The target was an FGGY family carbohydrate kinase from Gammaproteobacteria.

Target sequence: IKGVAVTGHGNGLYLVDEEGHPVRNGIISTDSRAKEYVERWQRSPEFLTDILPKTMQSIWAGQPVALLAWLKDFEPETLQKARYIFMVKDLIRFYLTGEAFLELTDISGTNLINVRDCKYDDELLAWWELDELRDKLPPIQRS

Starting nanobody, numbered sequentially: DVQLQASGGGSVQAGGSLRLSCVASQNILNIFLMGWYRQVPGSQRERVALISKEGITYAGSVEGRFTISRDNAKNSIYLQMNNLKPEDSAVYYCRAVKDRTYWGQGTQVTVSS

The structures were modeled, and every effect on binding is a prediction rather than a measurement.

## Mutant 1: I31->V and S52->R

Combining I31->V in CDR1 with S52->R in CDR2 gave much lower predicted affinity than the starting design, which remained the template. I31 had made no steady contact, and S52 had only grazed target F74. The mutant could not be placed reliably on the target. A long, charged arginine may have been hard to fit beside F74, but the two effects could not be separated.

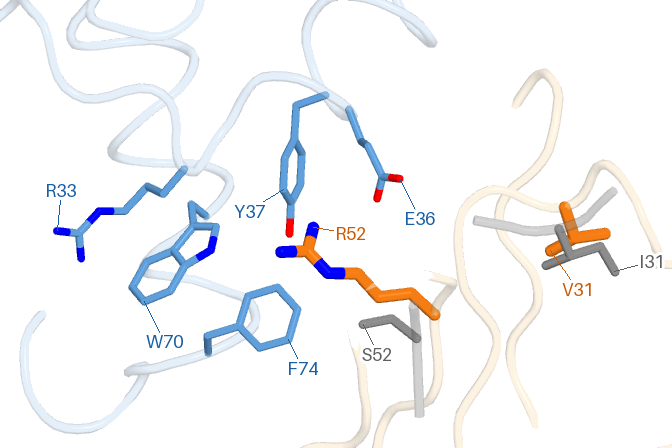
S52->R and I31->V are shown with target R33, E36, Y37, W70 and F74, with old side chains in gray, new ones in orange and target residues in blue. Only one of the repeated predictions is pictured each time, with dashes for its possible hydrogen bonds; the discussion ignores those that don't recur across predictions.

## Mutant 2: T57->S and R95->L

With T57->S in CDR2 and R95->L in CDR3, predicted affinity was far lower. T57 had packed against target F74, and R95 had formed a salt bridge with target D73. Serine lacks threonine's methyl group and leucine has no charge, so either change could explain why no dependable binding mode emerged.

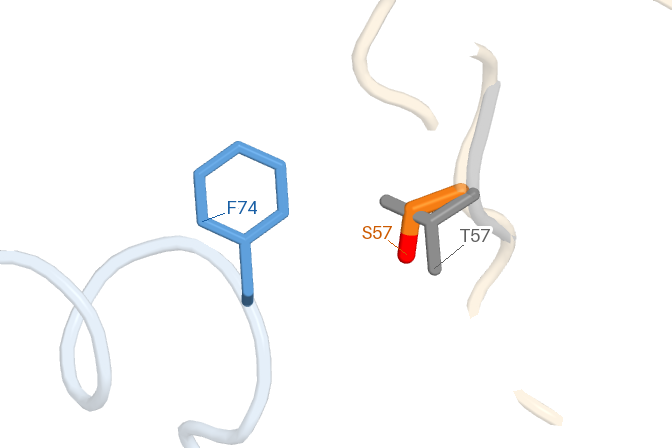
T57->S is shown beside target F74, with the mutant laid onto the template's pose.

## Mutant 3: F32->P and T101->A

Predicted affinity fell sharply with F32->P in CDR1 and T101->A in CDR3. F32 had rested on target E36, Y37 and R40, while T101 had hydrogen bonded to target E129 through its backbone and side chain. The mutations removed an aromatic ring and a hydroxyl, both plausible anchors, and the resulting pose was uncertain.

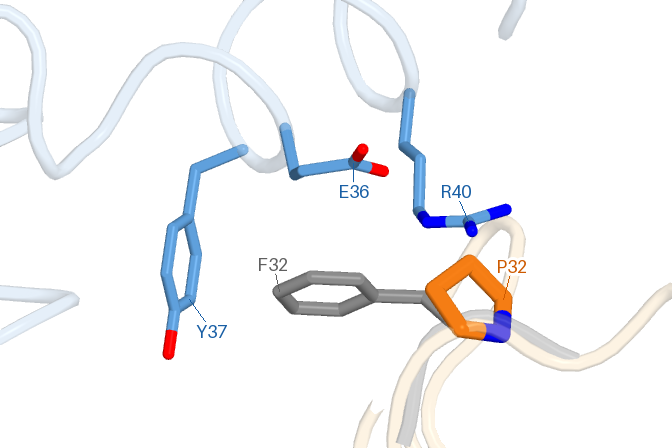
F32->P is shown with target E36, Y37 and R40, with the mutant superimposed on the template's pose.

## Mutant 4: N30->D and F32->H

The CDR1 pair N30->D and F32->H had much lower predicted affinity. N30 had lacked a consistent contact, whereas F32 had covered target E36, Y37 and R40. No convincing complex was obtained. Histidine's smaller, more polar ring may have suited that patch poorly, although the added negative charge could also have contributed.

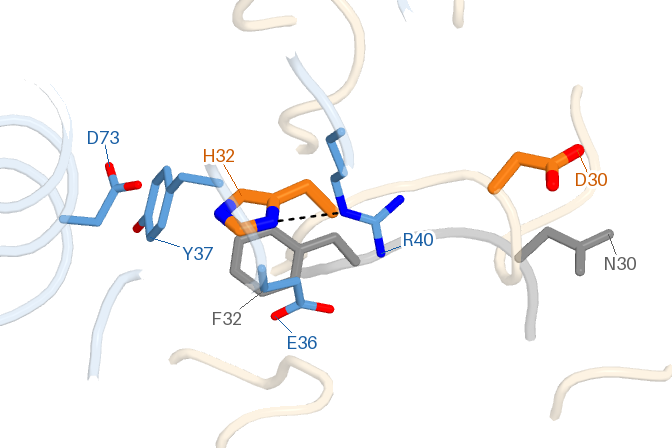
F32->H and N30->D are shown with target E36, Y37, R40 and D73.

## Mutant 5: T57->V and K98->E

T57->V in CDR2 and K98->E in CDR3 gave higher predicted affinity, and this mutant became the template. Valine kept the packing on target F74 while replacing a hydroxyl with a methyl group, a reasonable match for an aromatic neighbor. K98 had only brushed target R40, but E98 hydrogen bonded to it through its backbone. Reversing the charge near that arginine may also have helped. In the nanobody framework, R47 gained a hydrogen bond to the backbone of target F74.

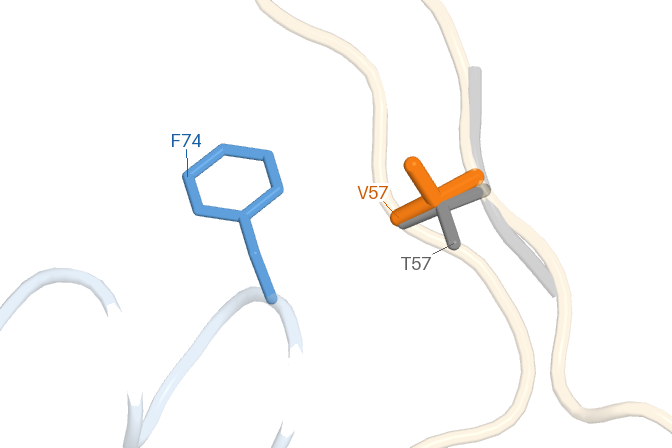
T57->V is shown beside target F74.

## Mutant 6: F32->K and K53->H

F32->K, together with K53->H in CDR2, left predicted affinity far below the template's. K32 still packed on target E36 but lost the ring's contacts with Y37 and R40. H53 packed against and hydrogen bonded to target E36, which K53 had scarcely reached, while nanobody T101 lost its backbone bond to target E129. The gain at position 53 apparently could not offset these losses.

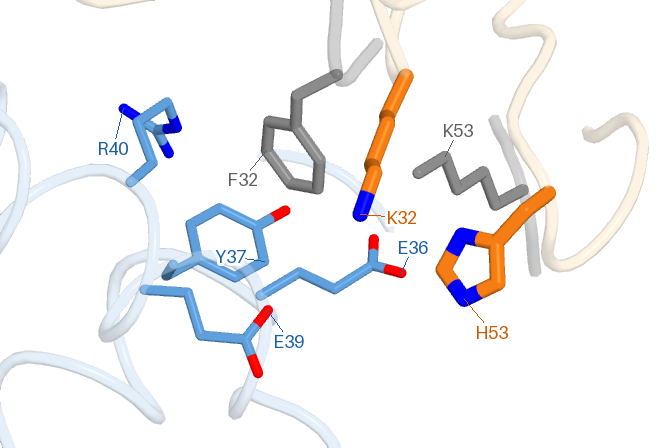
F32->K and K53->H are shown with target E36, Y37, E39 and R40.

## Mutant 7: S52->T and G55->Q

Predicted affinity rose with the CDR2 mutations S52->T and G55->Q, and both were carried into the template. T52 formed a hydrogen bond to target E36, which serine had not. Glycine had offered no stable contact, but Q55 packed on target F74 and hydrogen bonded to E36, W70 and the backbone of R33. Its amide can both donate and accept hydrogen bonds, which probably suited this mixed surface.

Nearby, the backbones of nanobody K53 and E54 bonded to target E36, and E54 formed a salt bridge with target K35. These gains seemed to outweigh the loss of L33 packing on target F74 and of the T101 backbone bond to target E129.

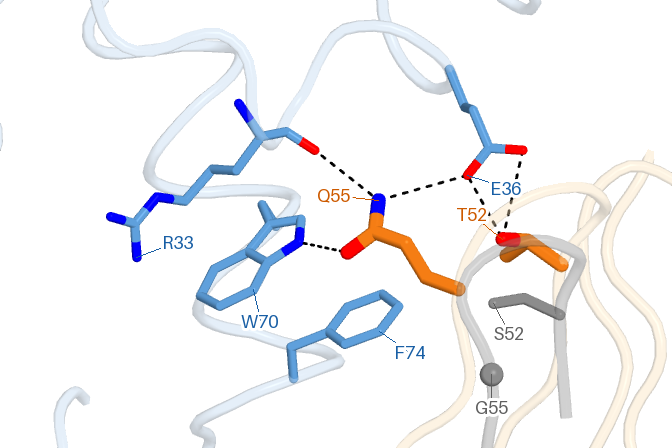
G55->Q and S52->T are shown with target R33, E36, W70 and F74.

## Mutant 8: L50->V and T101->L

L50->V in CDR2, paired with T101->L, gave lower predicted affinity. L50 had packed on target D73, whereas the shorter valine hardly reached D73 or F74. L101 packed on target E129, which T101 had only skimmed in this template. The nanobody also shifted: its F32 and L33 met target F74, and its Y37 bonded to the backbone of target K72. However, T52 and K53 lost their bonds to target E36, and E54 lost its salt bridge, possibly costing more than the new contacts returned.

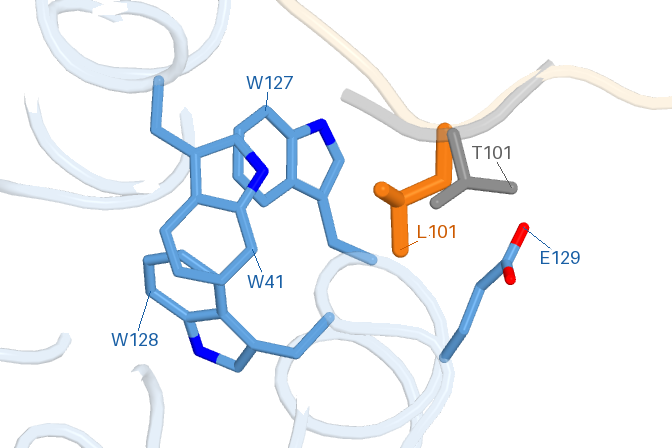
T101->L is shown with target W41, W127, W128 and E129, with the template laid onto the new pose.

## Mutant 9: K53->Y and R95->Y

Introducing K53->Y and R95->Y made predicted affinity much lower. Position 53 exchanged a backbone bond to target E36 for a hydrogen bond to R40. Y95 packed on and hydrogen bonded to target D73, but a neutral side chain could not preserve the salt bridge. Nanobody N30, L33 and T52 gained contacts, while T52 and E54 lost their polar links to target E36 and K35. Lost charge pairing was a plausible cause of the decline.

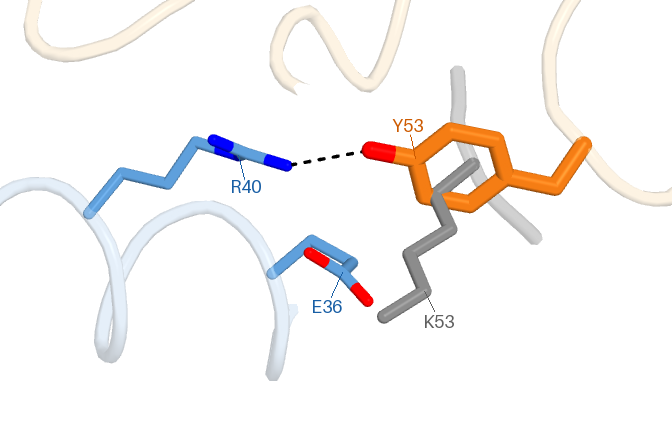
K53->Y is shown with target E36 and R40.

## Mutant 10: F32->W and V57->A

The mutant carrying F32->W and V57->A had far lower predicted affinity. W32 still packed on target E36, Y37 and R40, and A57 still met target F74, so the contacts alone did not explain the result. Tryptophan may have been too bulky, or alanine too small to cover F74 well.

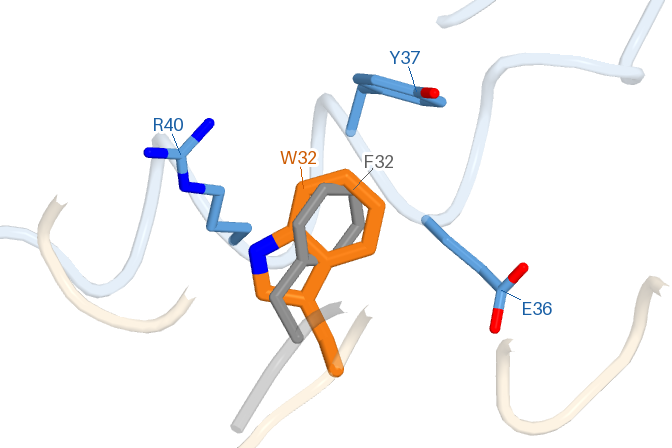
F32->W is shown with target E36, Y37 and R40.

## Mutant 11: L50->M and R100->S

A large drop in predicted affinity followed L50->M and the CDR3 mutation R100->S. Methionine kept leucine's contact with target D73 and added F74. R100 had lightly touched target R40 and E129, whereas serine made no lasting contact. These modest differences did not account for the drop, though a positive charge near the acidic E129 may have mattered.

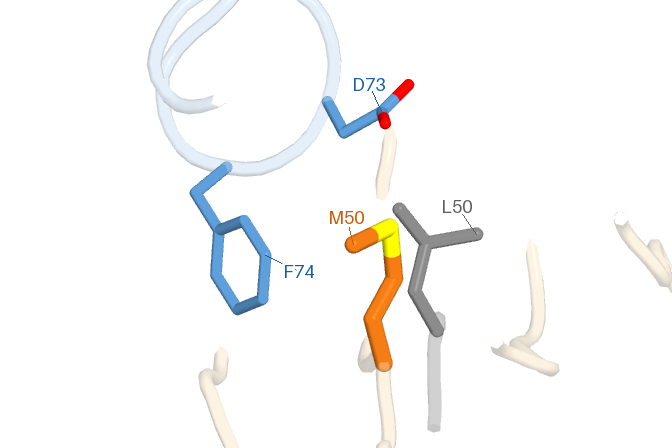
L50->M is shown with target D73 and F74.

## Mutant 12: F32->D and E54->N

F32->D and the CDR2 mutation E54->N lowered predicted affinity greatly. The pair left no trustworthy pose. Aspartate replaced the ring that had packed on target E36, Y37 and R40 with a small acid, which E36 might repel. Asparagine removed the charge that had paired E54 with target K35, although that charge had also lain close to the acidic target residues E36 and E39.

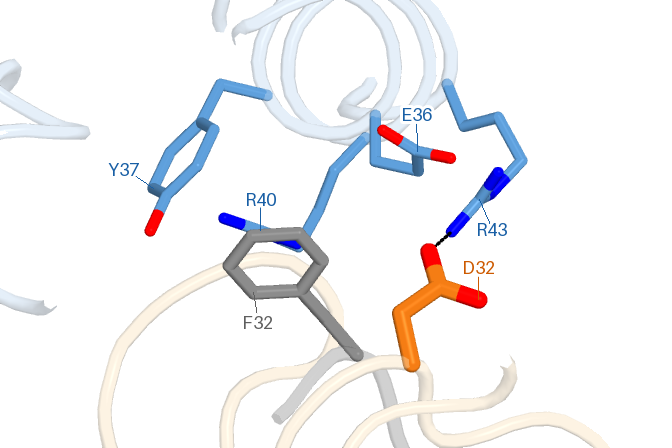
F32->D is shown with target E36, Y37, R40 and R43.

## Mutant 13: E54->N and T101->Y

When E54->N was combined with T101->Y, predicted affinity was lower than the template's. N54 retained the packing and backbone bond to target E36 and added a side-chain hydrogen bond, but the salt bridge to K35 was gone. Y101, like threonine, made only glancing contact with target E129. Since E54->N permitted a defined pose here, F32->D was the likelier cause of the greater disruption in mutant 12.

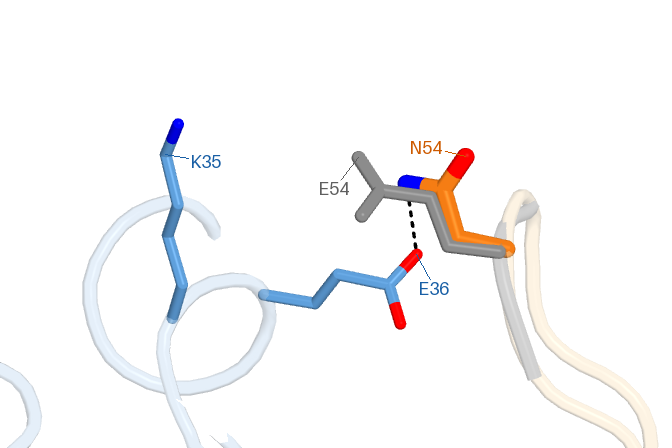
E54->N is shown with target K35 and E36.

## Mutant 14: K53->N and V97->Y

K53->N and the CDR3 mutation V97->Y produced higher predicted affinity, making this mutant the new template. V97 had lain at the fringe of target R40 and E129. Tyrosine packed on target Y37 and hydrogen bonded to W41, a pairing well suited to a ring with a polar tip. Nanobody R95 and E98 gained salt bridges to target E129 and R40, respectively, and the N30 backbone bonded to R40.

N53 made no steady contact, giving up the backbone bond to target E36. Nanobody T52 and E54 also lost their bonds to E36, and E54 its salt bridge to K35. The improvement therefore probably arose mainly around CDR3, although V97->Y was never tested alone.

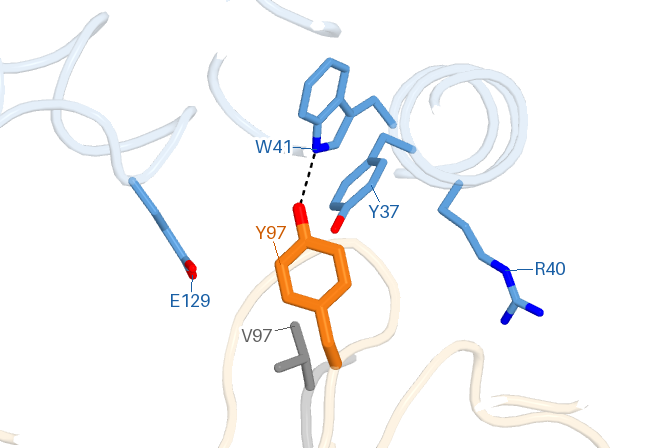
V97->Y is shown with target Y37, R40, W41 and E129.

## Mutant 15: F32->Y and V57->L

Predicted affinity was essentially unchanged by F32->Y and V57->L, so the template was kept. Y32 preserved the packing on target E36, Y37 and R40 and also reached F74. L57 stayed against F74, and nanobody L50 joined it. This extra packing may have balanced losses in CDR3, where the salt bridges from R95 to target E129 and from E98 to target R40 disappeared, along with D99 packing on target W41.

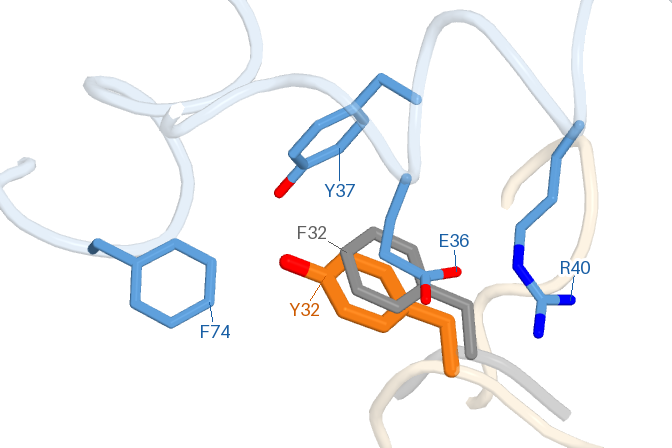
F32->Y is shown with target E36, Y37, R40 and F74.

## Mutant 16: R95->I and D99->Y

The CDR3 pair R95->I and D99->Y yielded lower predicted affinity. R95 had formed salt bridges with target D73 and E129, whereas isoleucine made no consistent contact. Y99 kept aspartate's packing on target R40, W41 and S44, extended it to P45 and W127, and removed a negative charge near E46. It also traded a hydrogen bond to S44 for a backbone bond to W41. The broader packing apparently did not compensate for the missing arginine.

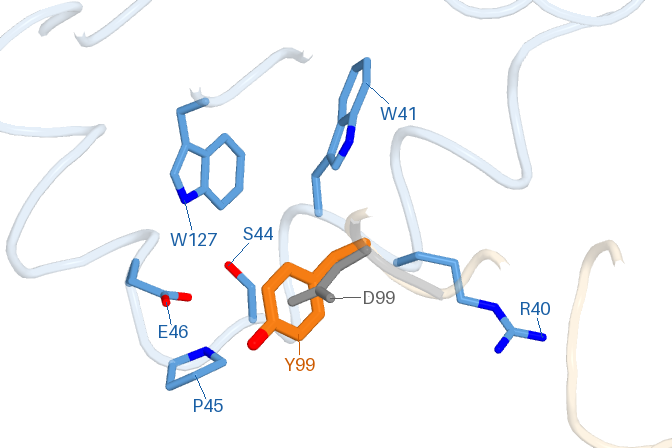
D99->Y is shown with target R40, W41, S44, P45, E46 and W127.

## The resulting design

Mutant 14 was the best design overall, with a confidently modeled interface and much higher predicted affinity than the starting nanobody. It carried S52->T, K53->N, G55->Q, T57->V, V97->Y and K98->E.

Final sequence: DVQLQASGGGSVQAGGSLRLSCVASQNILNIFLMGWYRQVPGSQRERVALITNEQIVYAGSVEGRFTISRDNAKNSIYLQMNNLKPEDSAVYYCRAYEDRTYWGQGTQVTVSS

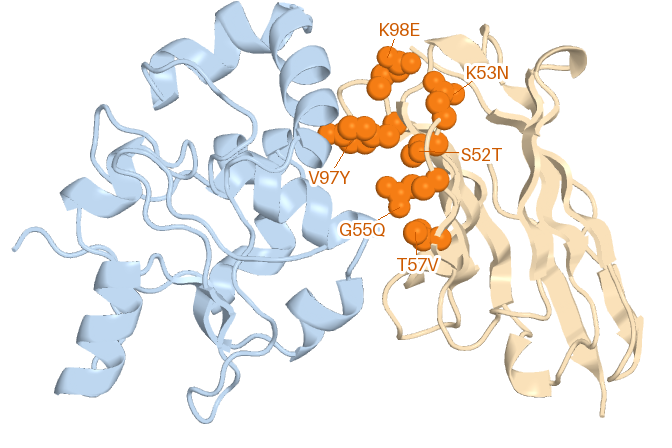
The final complex is shown with the target in pale blue, the nanobody in pale orange and the side chains that differ from the start as orange spheres.

Because mutations came in pairs, preferences at single positions remained inferences. The predictions favored phenylalanine at nanobody position 32, against target E36, Y37 and R40, with tyrosine tolerated. Around target D73 and F74, they favored uncharged packing from L33, L50, T52, Q55 and V57, with leucine tolerated at 57. Framework R47 supported this region by bonding to the target backbone and pairing with E77.

In CDR3, the predictions favored a tyrosine at 97 reaching target Y37 and W41, surrounded by complementary charges: R95 with target D73 and E129, E98 with target R40, and R100 with target E46. Nanobody D99 and R100 added hydrogen bonds to target S44, as T101 did to E129.

The changes to avoid, judging by the mutants with lower predicted affinity, were removing the charge at 95 or 100, shrinking position 57 to serine or alanine, replacing L50, and giving position 32 a charged side chain, proline, histidine or tryptophan. Extra contacts were not enough when they came at the expense of this packing and charge pairing.